# Redesigning a minibinder against a bacterial cytochrome c

The surface this minibinder covers is a mostly helical face of cytochrome c from a Burkholderiales bacterium, together with the loops at its edges.

Target sequence: MRSVFLALALGSALCAAPAWGQFAKPEIAVQYRQAAMFLMANHMQRIKGELDYSKPNLDVIRASTALIDTLKTLPFEAFVEGTAEVGDSAAKPEIWTEQERFKKLAGEMQDRVAKLNDAARSGDVAAIRSAFGEAGKACKSCHDDYRRKK

Starting binder, 64 residues: SLMDELKKMSEDELYEWVKKQYKKQLKKAKKYNGEDFDEDDDNLSDDDKLFIDMMYGFMSMILA

Modelled complex:
Amino acid sequence: MRSVFLALALGSALCAAPAWGQFAKPEIAVQYRQAAMFLMANHMQRIKGELDYSKPNLDVIRASTALIDTLKTLPFEAFVEGTAEVGDSAAKPEIWTEQERFKKLAGEMQDRVAKLNDAARSGDVAAIRSAFGEAGKACKSCHDDYRRKK
Amino acid sequence: SLMDELKKMSEDELYEWVKKQYKKQLKKAKKYNGEDFDEDDDNLSDDDKLFIDMMYGFMSMILA
């Protein structure tokens, strides 16, 4: 399978790679990451609301931690180069000039989200509270470094 | 709409709005627990403050 037609197909795929990854327009990438972060934030709020009760509802917590664990990678699929100033994006351009650090912080957040989900499965409320705090710190760290203020 | 109103807020106004929403939920939980809740900022724990900061960060990104 070394025909000229195969080489052209590979070249066409490389040349035809969308500038915005899987997104048809850069505005859609911005909307996608903002929507994913909104859902994660909403479910973090639901977990915190239950943890404020002396007898938290573990079913509510577990449903929310599972959803956040599923969602945790989706915002980062949509930090496509060239979208820092698209639409109402608040992303700093340093996301793309400091890619190694940005990906390290994203990975740390994702790991703490996974640990929060594991703690929820265990049913140990003290472990859930601790893991929730660590996940929250990781979210804040990325926002502090890579979000523009208005 | 609420979203439109939130988008018009300054950073300080948005932070205070987020804190206010959190205090409403915290007051509800404290009442359920049989606990008093003083709404002064001085009575917020370090974990409460961290959560408010985290939620402010999310809301600011969503609304920007």

All structures and binding effects here are computed estimates, and only experiments could confirm them. Each round applies one or more swaps to the parent, meaning the best design so far. The first parent is the starting binder, which has no reliably predicted position on the target.

## Along binder helices 2 and 3

Round 1 makes Q25D/N33G, both in helix 2, and predicted binding is weaker. Neither parent nor variant docks convincingly, so there are no contacts to compare. Aspartate and glycine both tend to destabilize helices, which is a possible cost, but their effects cannot be separated here.

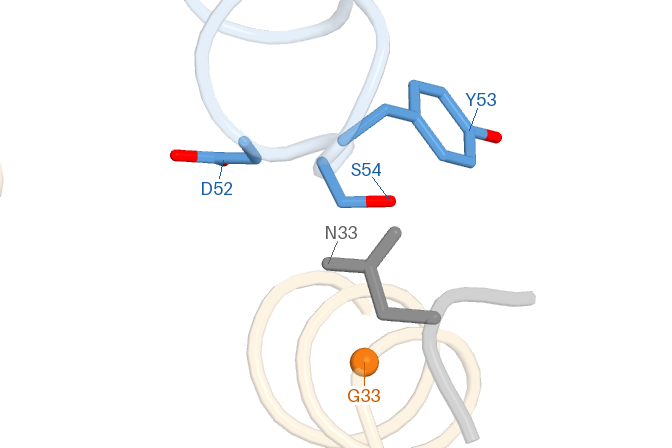
Binder swap N33G near target D52, Y53 and S54, with the old side chain in gray, the new one in orange and target residues in blue. Throughout, dashed lines are the polar contacts of just the one model drawn; a bond that most other predictions lack is treated as absent in the text.

Round 2 tries L26Y/N33P in the same helix. Predicted binding is weaker than the parent's, and the placement stays uncertain. Tyrosine adds a bulky ring, while proline restricts the backbone and removes its hydrogen-bond donor. Either could be responsible.

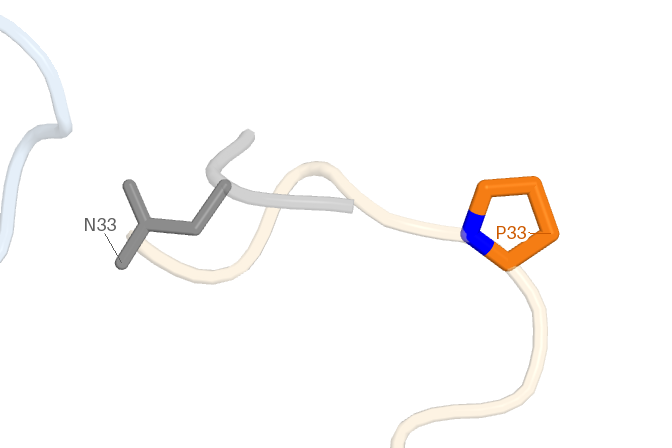
Binder swap N33P, with the old binder laid onto the new pose and no target residue close enough to draw.

In round 3, F51K in helix 3 weakens predicted binding. A hydrophobic ring becomes a flexible, positively charged chain. That may remove a useful packing surface, though without a dependable complex this remains a guess.

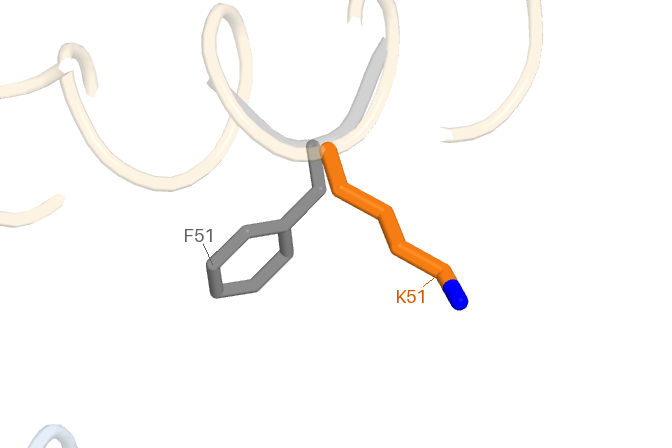
Binder swap F51K, with the old binder laid onto the new pose and no target residue within drawing range.

Round 4 puts A29D into helix 2, and predicted binding comes out weaker. Alanine is compact and favors a helix, whereas aspartate is charged and suits one less well. No trustworthy contacts are available to explain the result.

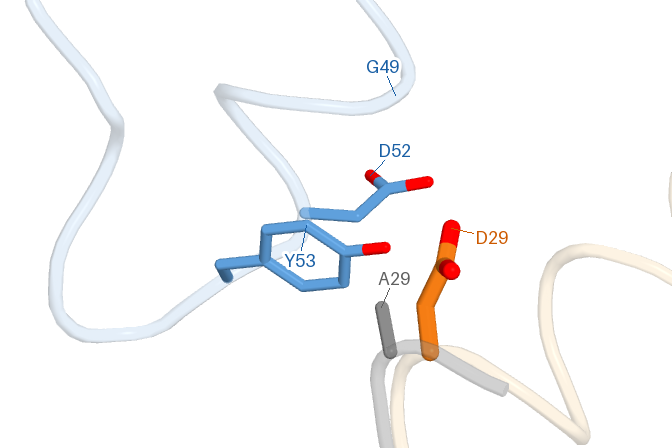
Binder swap A29D with target G49, D52 and Y53.

With M54F in helix 3, round 5 leaves predicted binding about the same. The side chain stays hydrophobic but becomes more rigid, and the binder still has no settled position. The parent keeps its methionine.

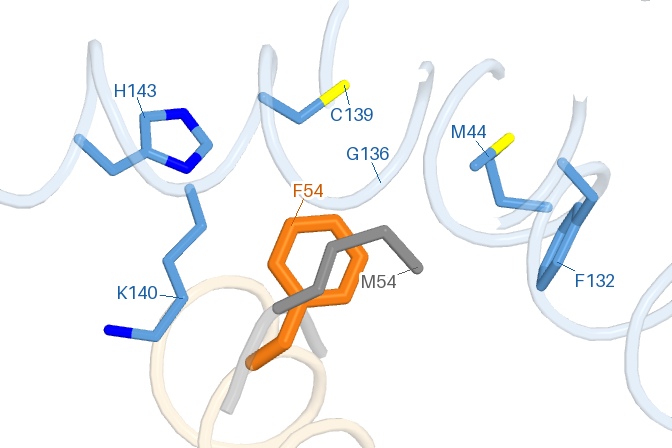
Binder swap M54F among target M44, F132, G136, C139, K140 and H143.

Round 6 combines A29G in helix 2 with A64Q at the binder's C-terminus, giving weaker predicted binding. Glycine may loosen the helix, and glutamine adds polar bulk to the tail. Docking remains too uncertain to blame either one.

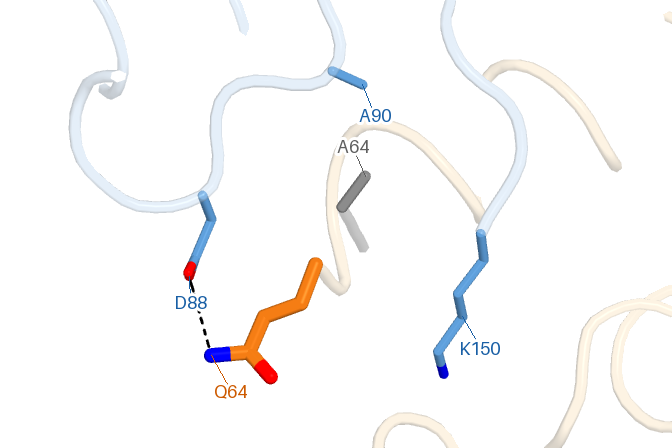
Binder swap A64Q with target D88, A90 and K150.

Round 7 tests A29L, and predicted binding is weaker, again without a reliable placement. Charged aspartate and hydrophobic leucine have each lost to alanine as single swaps, which suggests that this position has little room for a larger side chain.

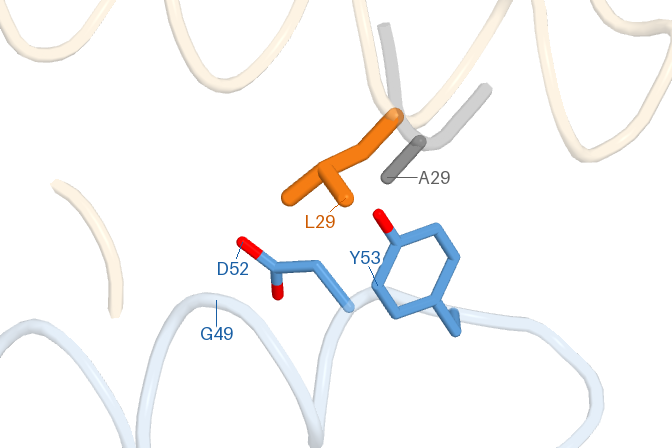
Binder swap A29L with target G49, D52 and Y53.

Round 8 pairs S10D, in the loop after helix 1, with N33D in helix 2. Predicted binding is stronger, and the binder now takes up a well-defined position. Its D33 rests against target Y53 and S54, hydrogen bonding to both the side chain and the backbone of S54. A carboxylate is a good acceptor for these hydroxyl and amide groups.

Binder D10 has no consistent contact with the target, though an aspartate just ahead of a helix can stabilize its first turn. D33 is the more visible candidate, but neither swap is tested alone. Both go into the new parent.

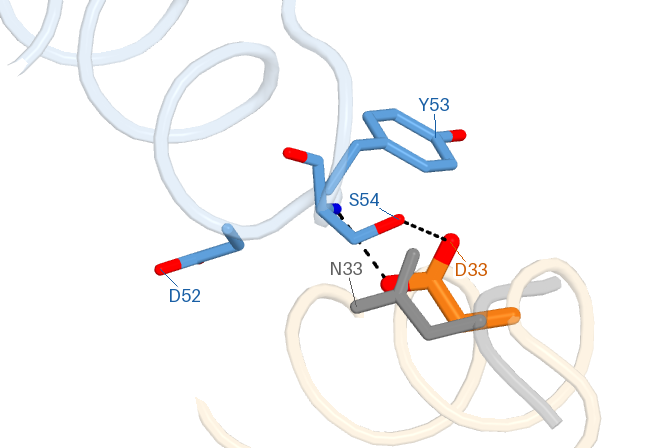
Binder swap N33D with target D52, Y53 and S54.

## Helix 3 and the target's C-terminal end

Round 9 makes K7Y in helix 1 and M61H in helix 3, and predicted binding is much weaker. In the parent, binder K7 forms a salt bridge with target D88, and its backbone hydrogen bonds to target K150. Binder M61 lies against target M37, H143 and R147.

The variant no longer docks reliably. Tyrosine cannot supply the charge for the salt bridge, and histidine is more polar and less pliable than methionine, so both swaps plausibly hurt.

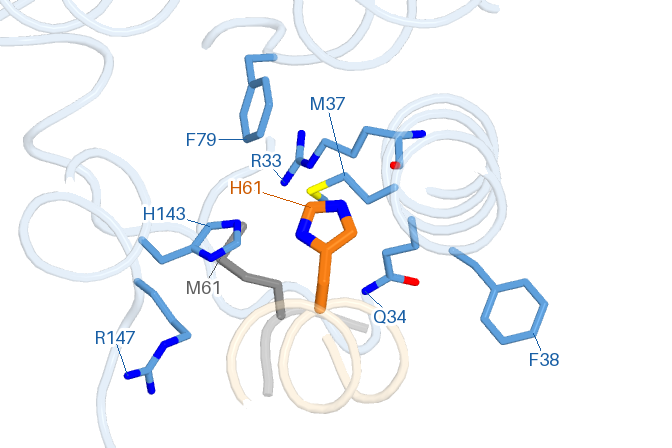
Binder swap M61H, with the variant laid onto the earlier design's pose, among target R33, Q34, M37, F38, F79, H143 and R147.

In round 10, D47L near the start of helix 3 makes predicted binding much stronger. The aspartate only grazes target K48, whereas leucine packs against both K48 and F132. A nearby lysine might seem to call for an acid, but its long hydrocarbon stem and the phenylalanine ring offer a nonpolar surface, which probably explains why leucine fits.

Other contacts shift too. Binder L50 now meets target G136, and binder M55 meets target Q45. Binder M54 leaves G136, while binder Q25 loses its packing on target G49 and its hydrogen bond to target D52. The trade appears worthwhile, and L47 is carried forward.

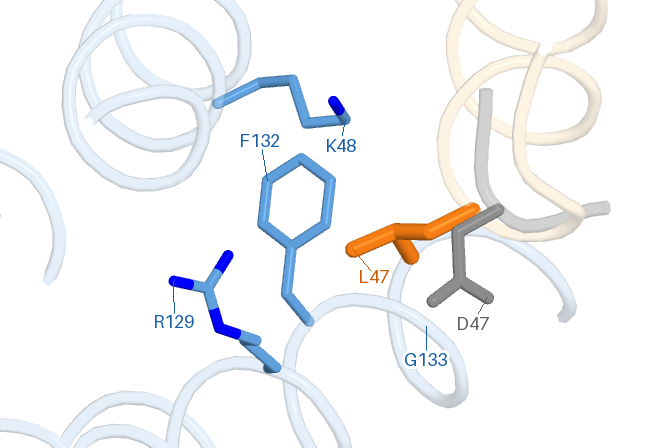
Binder swap D47L with target K48, R129, F132 and G133.

Round 11 introduces Y56V, farther along helix 3, and predicted binding is stronger. The tyrosine just brushes target R147, and valine has no lasting target contact at all. Meanwhile, binder S60 gains packing against target K150. Removing the large ring may let this part of the helix settle closer, although the contacts explain the gain only indirectly. V56 joins the parent.

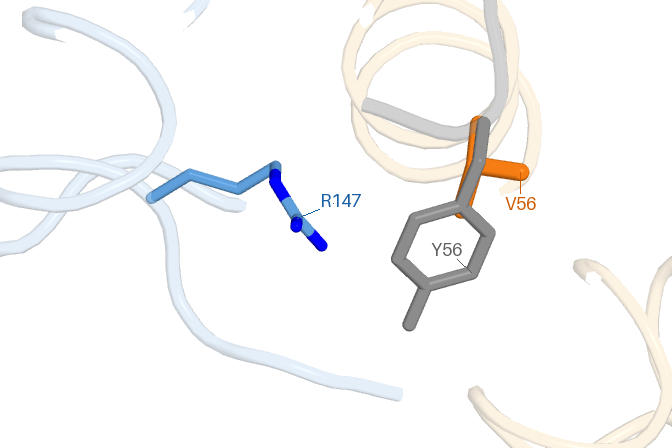
Binder swap Y56V with target R147.

Round 12 changes D53N in helix 3, for weaker predicted binding. Binder D53 has only a glancing contact with target K140. Asparagine packs against that lysine, but the contact between binder S60 and target K150 disappears. The acid may offer a longer-range attraction to this lysine-rich region that a neutral amide cannot replace.

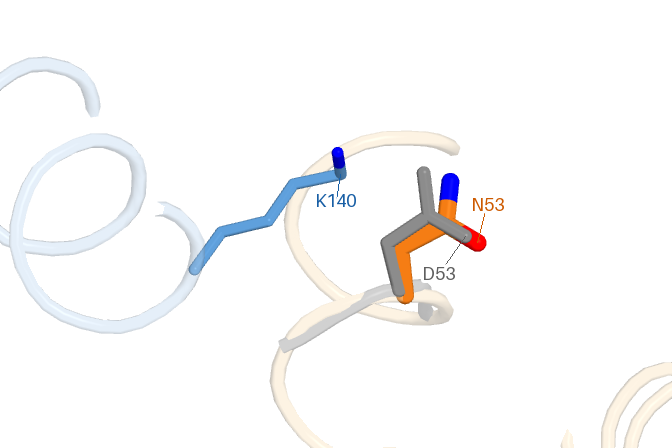
Binder swap D53N with target K140.

In round 13, S60W near the end of helix 3 leaves predicted binding weaker. The serine hydrogen bonds to target R147 and sits against R147 and K150. Tryptophan keeps that packing, reaches target K149 and hydrogen bonds to the backbone of target R148, but it loses the bond to R147. A small hydroxyl seems to suit this charged tail better than a large ring, even one that touches more of it.

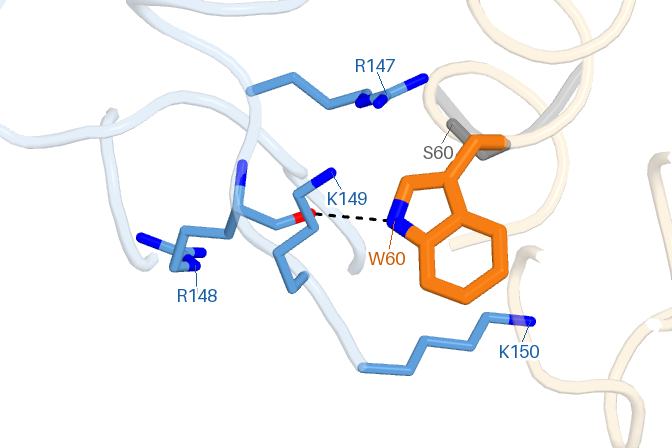
Binder swap S60W with target R147, R148, K149 and K150.

## Around target K48 and D52

Round 14 combines the reversion D10S with Y22F in helix 2, and predicted binding is weaker. Binder position 10 skims target K150 with either residue. Binder Y22 packs against and hydrogen bonds to target K48 and D52, while phenylalanine retains only the packing on K48.

A hydroxyl can both donate and accept hydrogen bonds, so it suits a neighboring acid and base. Its loss is the likelier cause, but D10S may contribute through charge or helix stability.

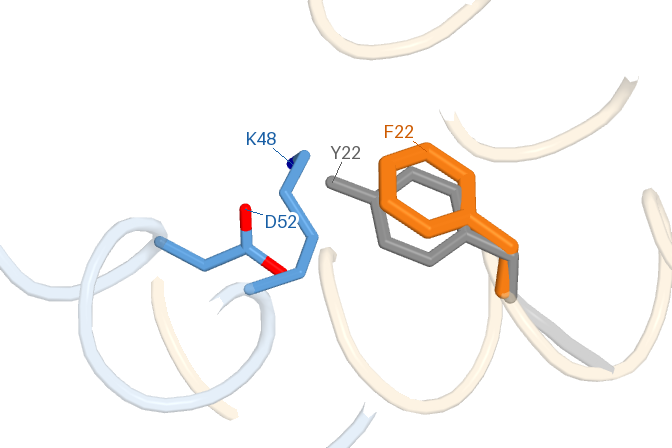
Binder swap Y22F with target K48 and D52.

Round 15 tries L47W in helix 3, and predicted binding becomes much weaker. In the current parent, the leucine nestles against target K48, R129 and F132. Tryptophan touches all of these and reaches target L51 as well, so lost contacts do not explain the drop. The rigid ring may be too large to fit without disturbing the surrounding interface.

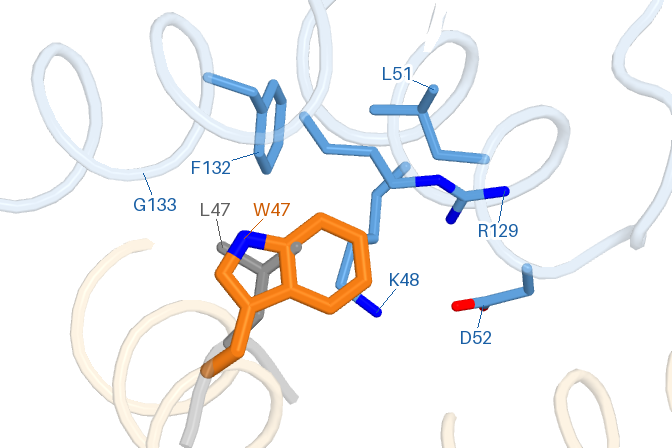
Binder swap L47W with target K48, L51, D52, R129, F132 and G133.

With L47E in round 16, predicted binding is weaker. Glutamate gives up the packing on target R129 and F132 and hardly reaches K48, much like the original aspartate. Both acids and tryptophan fall short of leucine, suggesting that this site prefers a medium-sized hydrophobic side chain despite the positive charges around it.

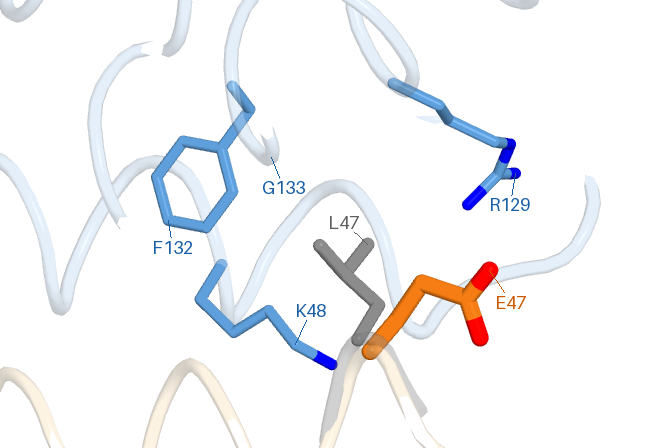
Binder swap L47E with target K48, R129, F132 and G133.

Round 17 makes Q25S in helix 2 and D48E in helix 3, and the pair weakens predicted binding. Binder Q25 lightly touches target G49, D52 and Y53, and the shorter serine keeps no regular contact. Binder D48 forms a salt bridge with target K48 while sitting close to the like-charged target D52.

Glutamate loses the bridge but stays near D52, so it may keep the repulsion without the compensating attraction. That is a reasonable explanation, though the effect of Q25S is not isolated.

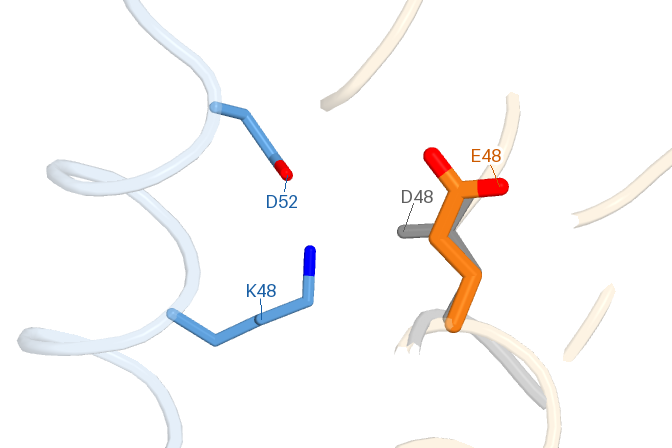
Binder swap D48E with target K48 and D52.

## The whole interface

The best design is the parent from round 11, carrying S10D/N33D/D47L/Y56V. Its predicted binding is much stronger than that of the starting binder, and its interface is modelled with confidence.

Final binder: SLMDELKKMDEDELYEWVKKQYKKQLKKAKKYDGEDFDEDDDNLSDLDKLFIDMMVGFMSMILA

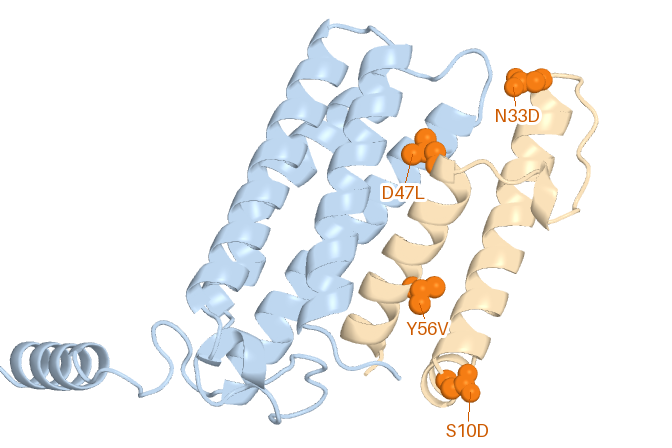
The whole final complex, with the target in pale blue, the binder in pale orange and side chains that differ from the start as orange spheres.

The predictions favor a hydrophobic face on binder helix 3. Leucine at position 47, against target K48, R129 and F132, has the clearest support. Binder L50, F51, M54, M55, F58, M61 and I62 continue that face over target residues including M37, F38, A41, M44, F132 and G136. Most of these assignments rest on the modelled structure and are not tested individually.

Around that face, the models favor well-placed polar groups. Binder Y22 offers a hydroxyl to target K48 and D52, binder D48 pairs with target K48, and binder D33 accepts hydrogen bonds from target S54. The swaps at these positions all come in pairs, so their separate contributions are less certain. At the target's tail, R147 takes a hydrogen bond with binder S60 and a salt bridge with binder E11.

The predictions also favor keeping the acid at binder position 53, valine over tyrosine at 56, and, more tentatively, alanine at 29. They argue against an acid at 47, tryptophan at 47 or 60, and changing K7 and M61 together to tyrosine and histidine. On this surface, side chains of the right size and polarity are predicted to do better than ones that simply touch more of the target.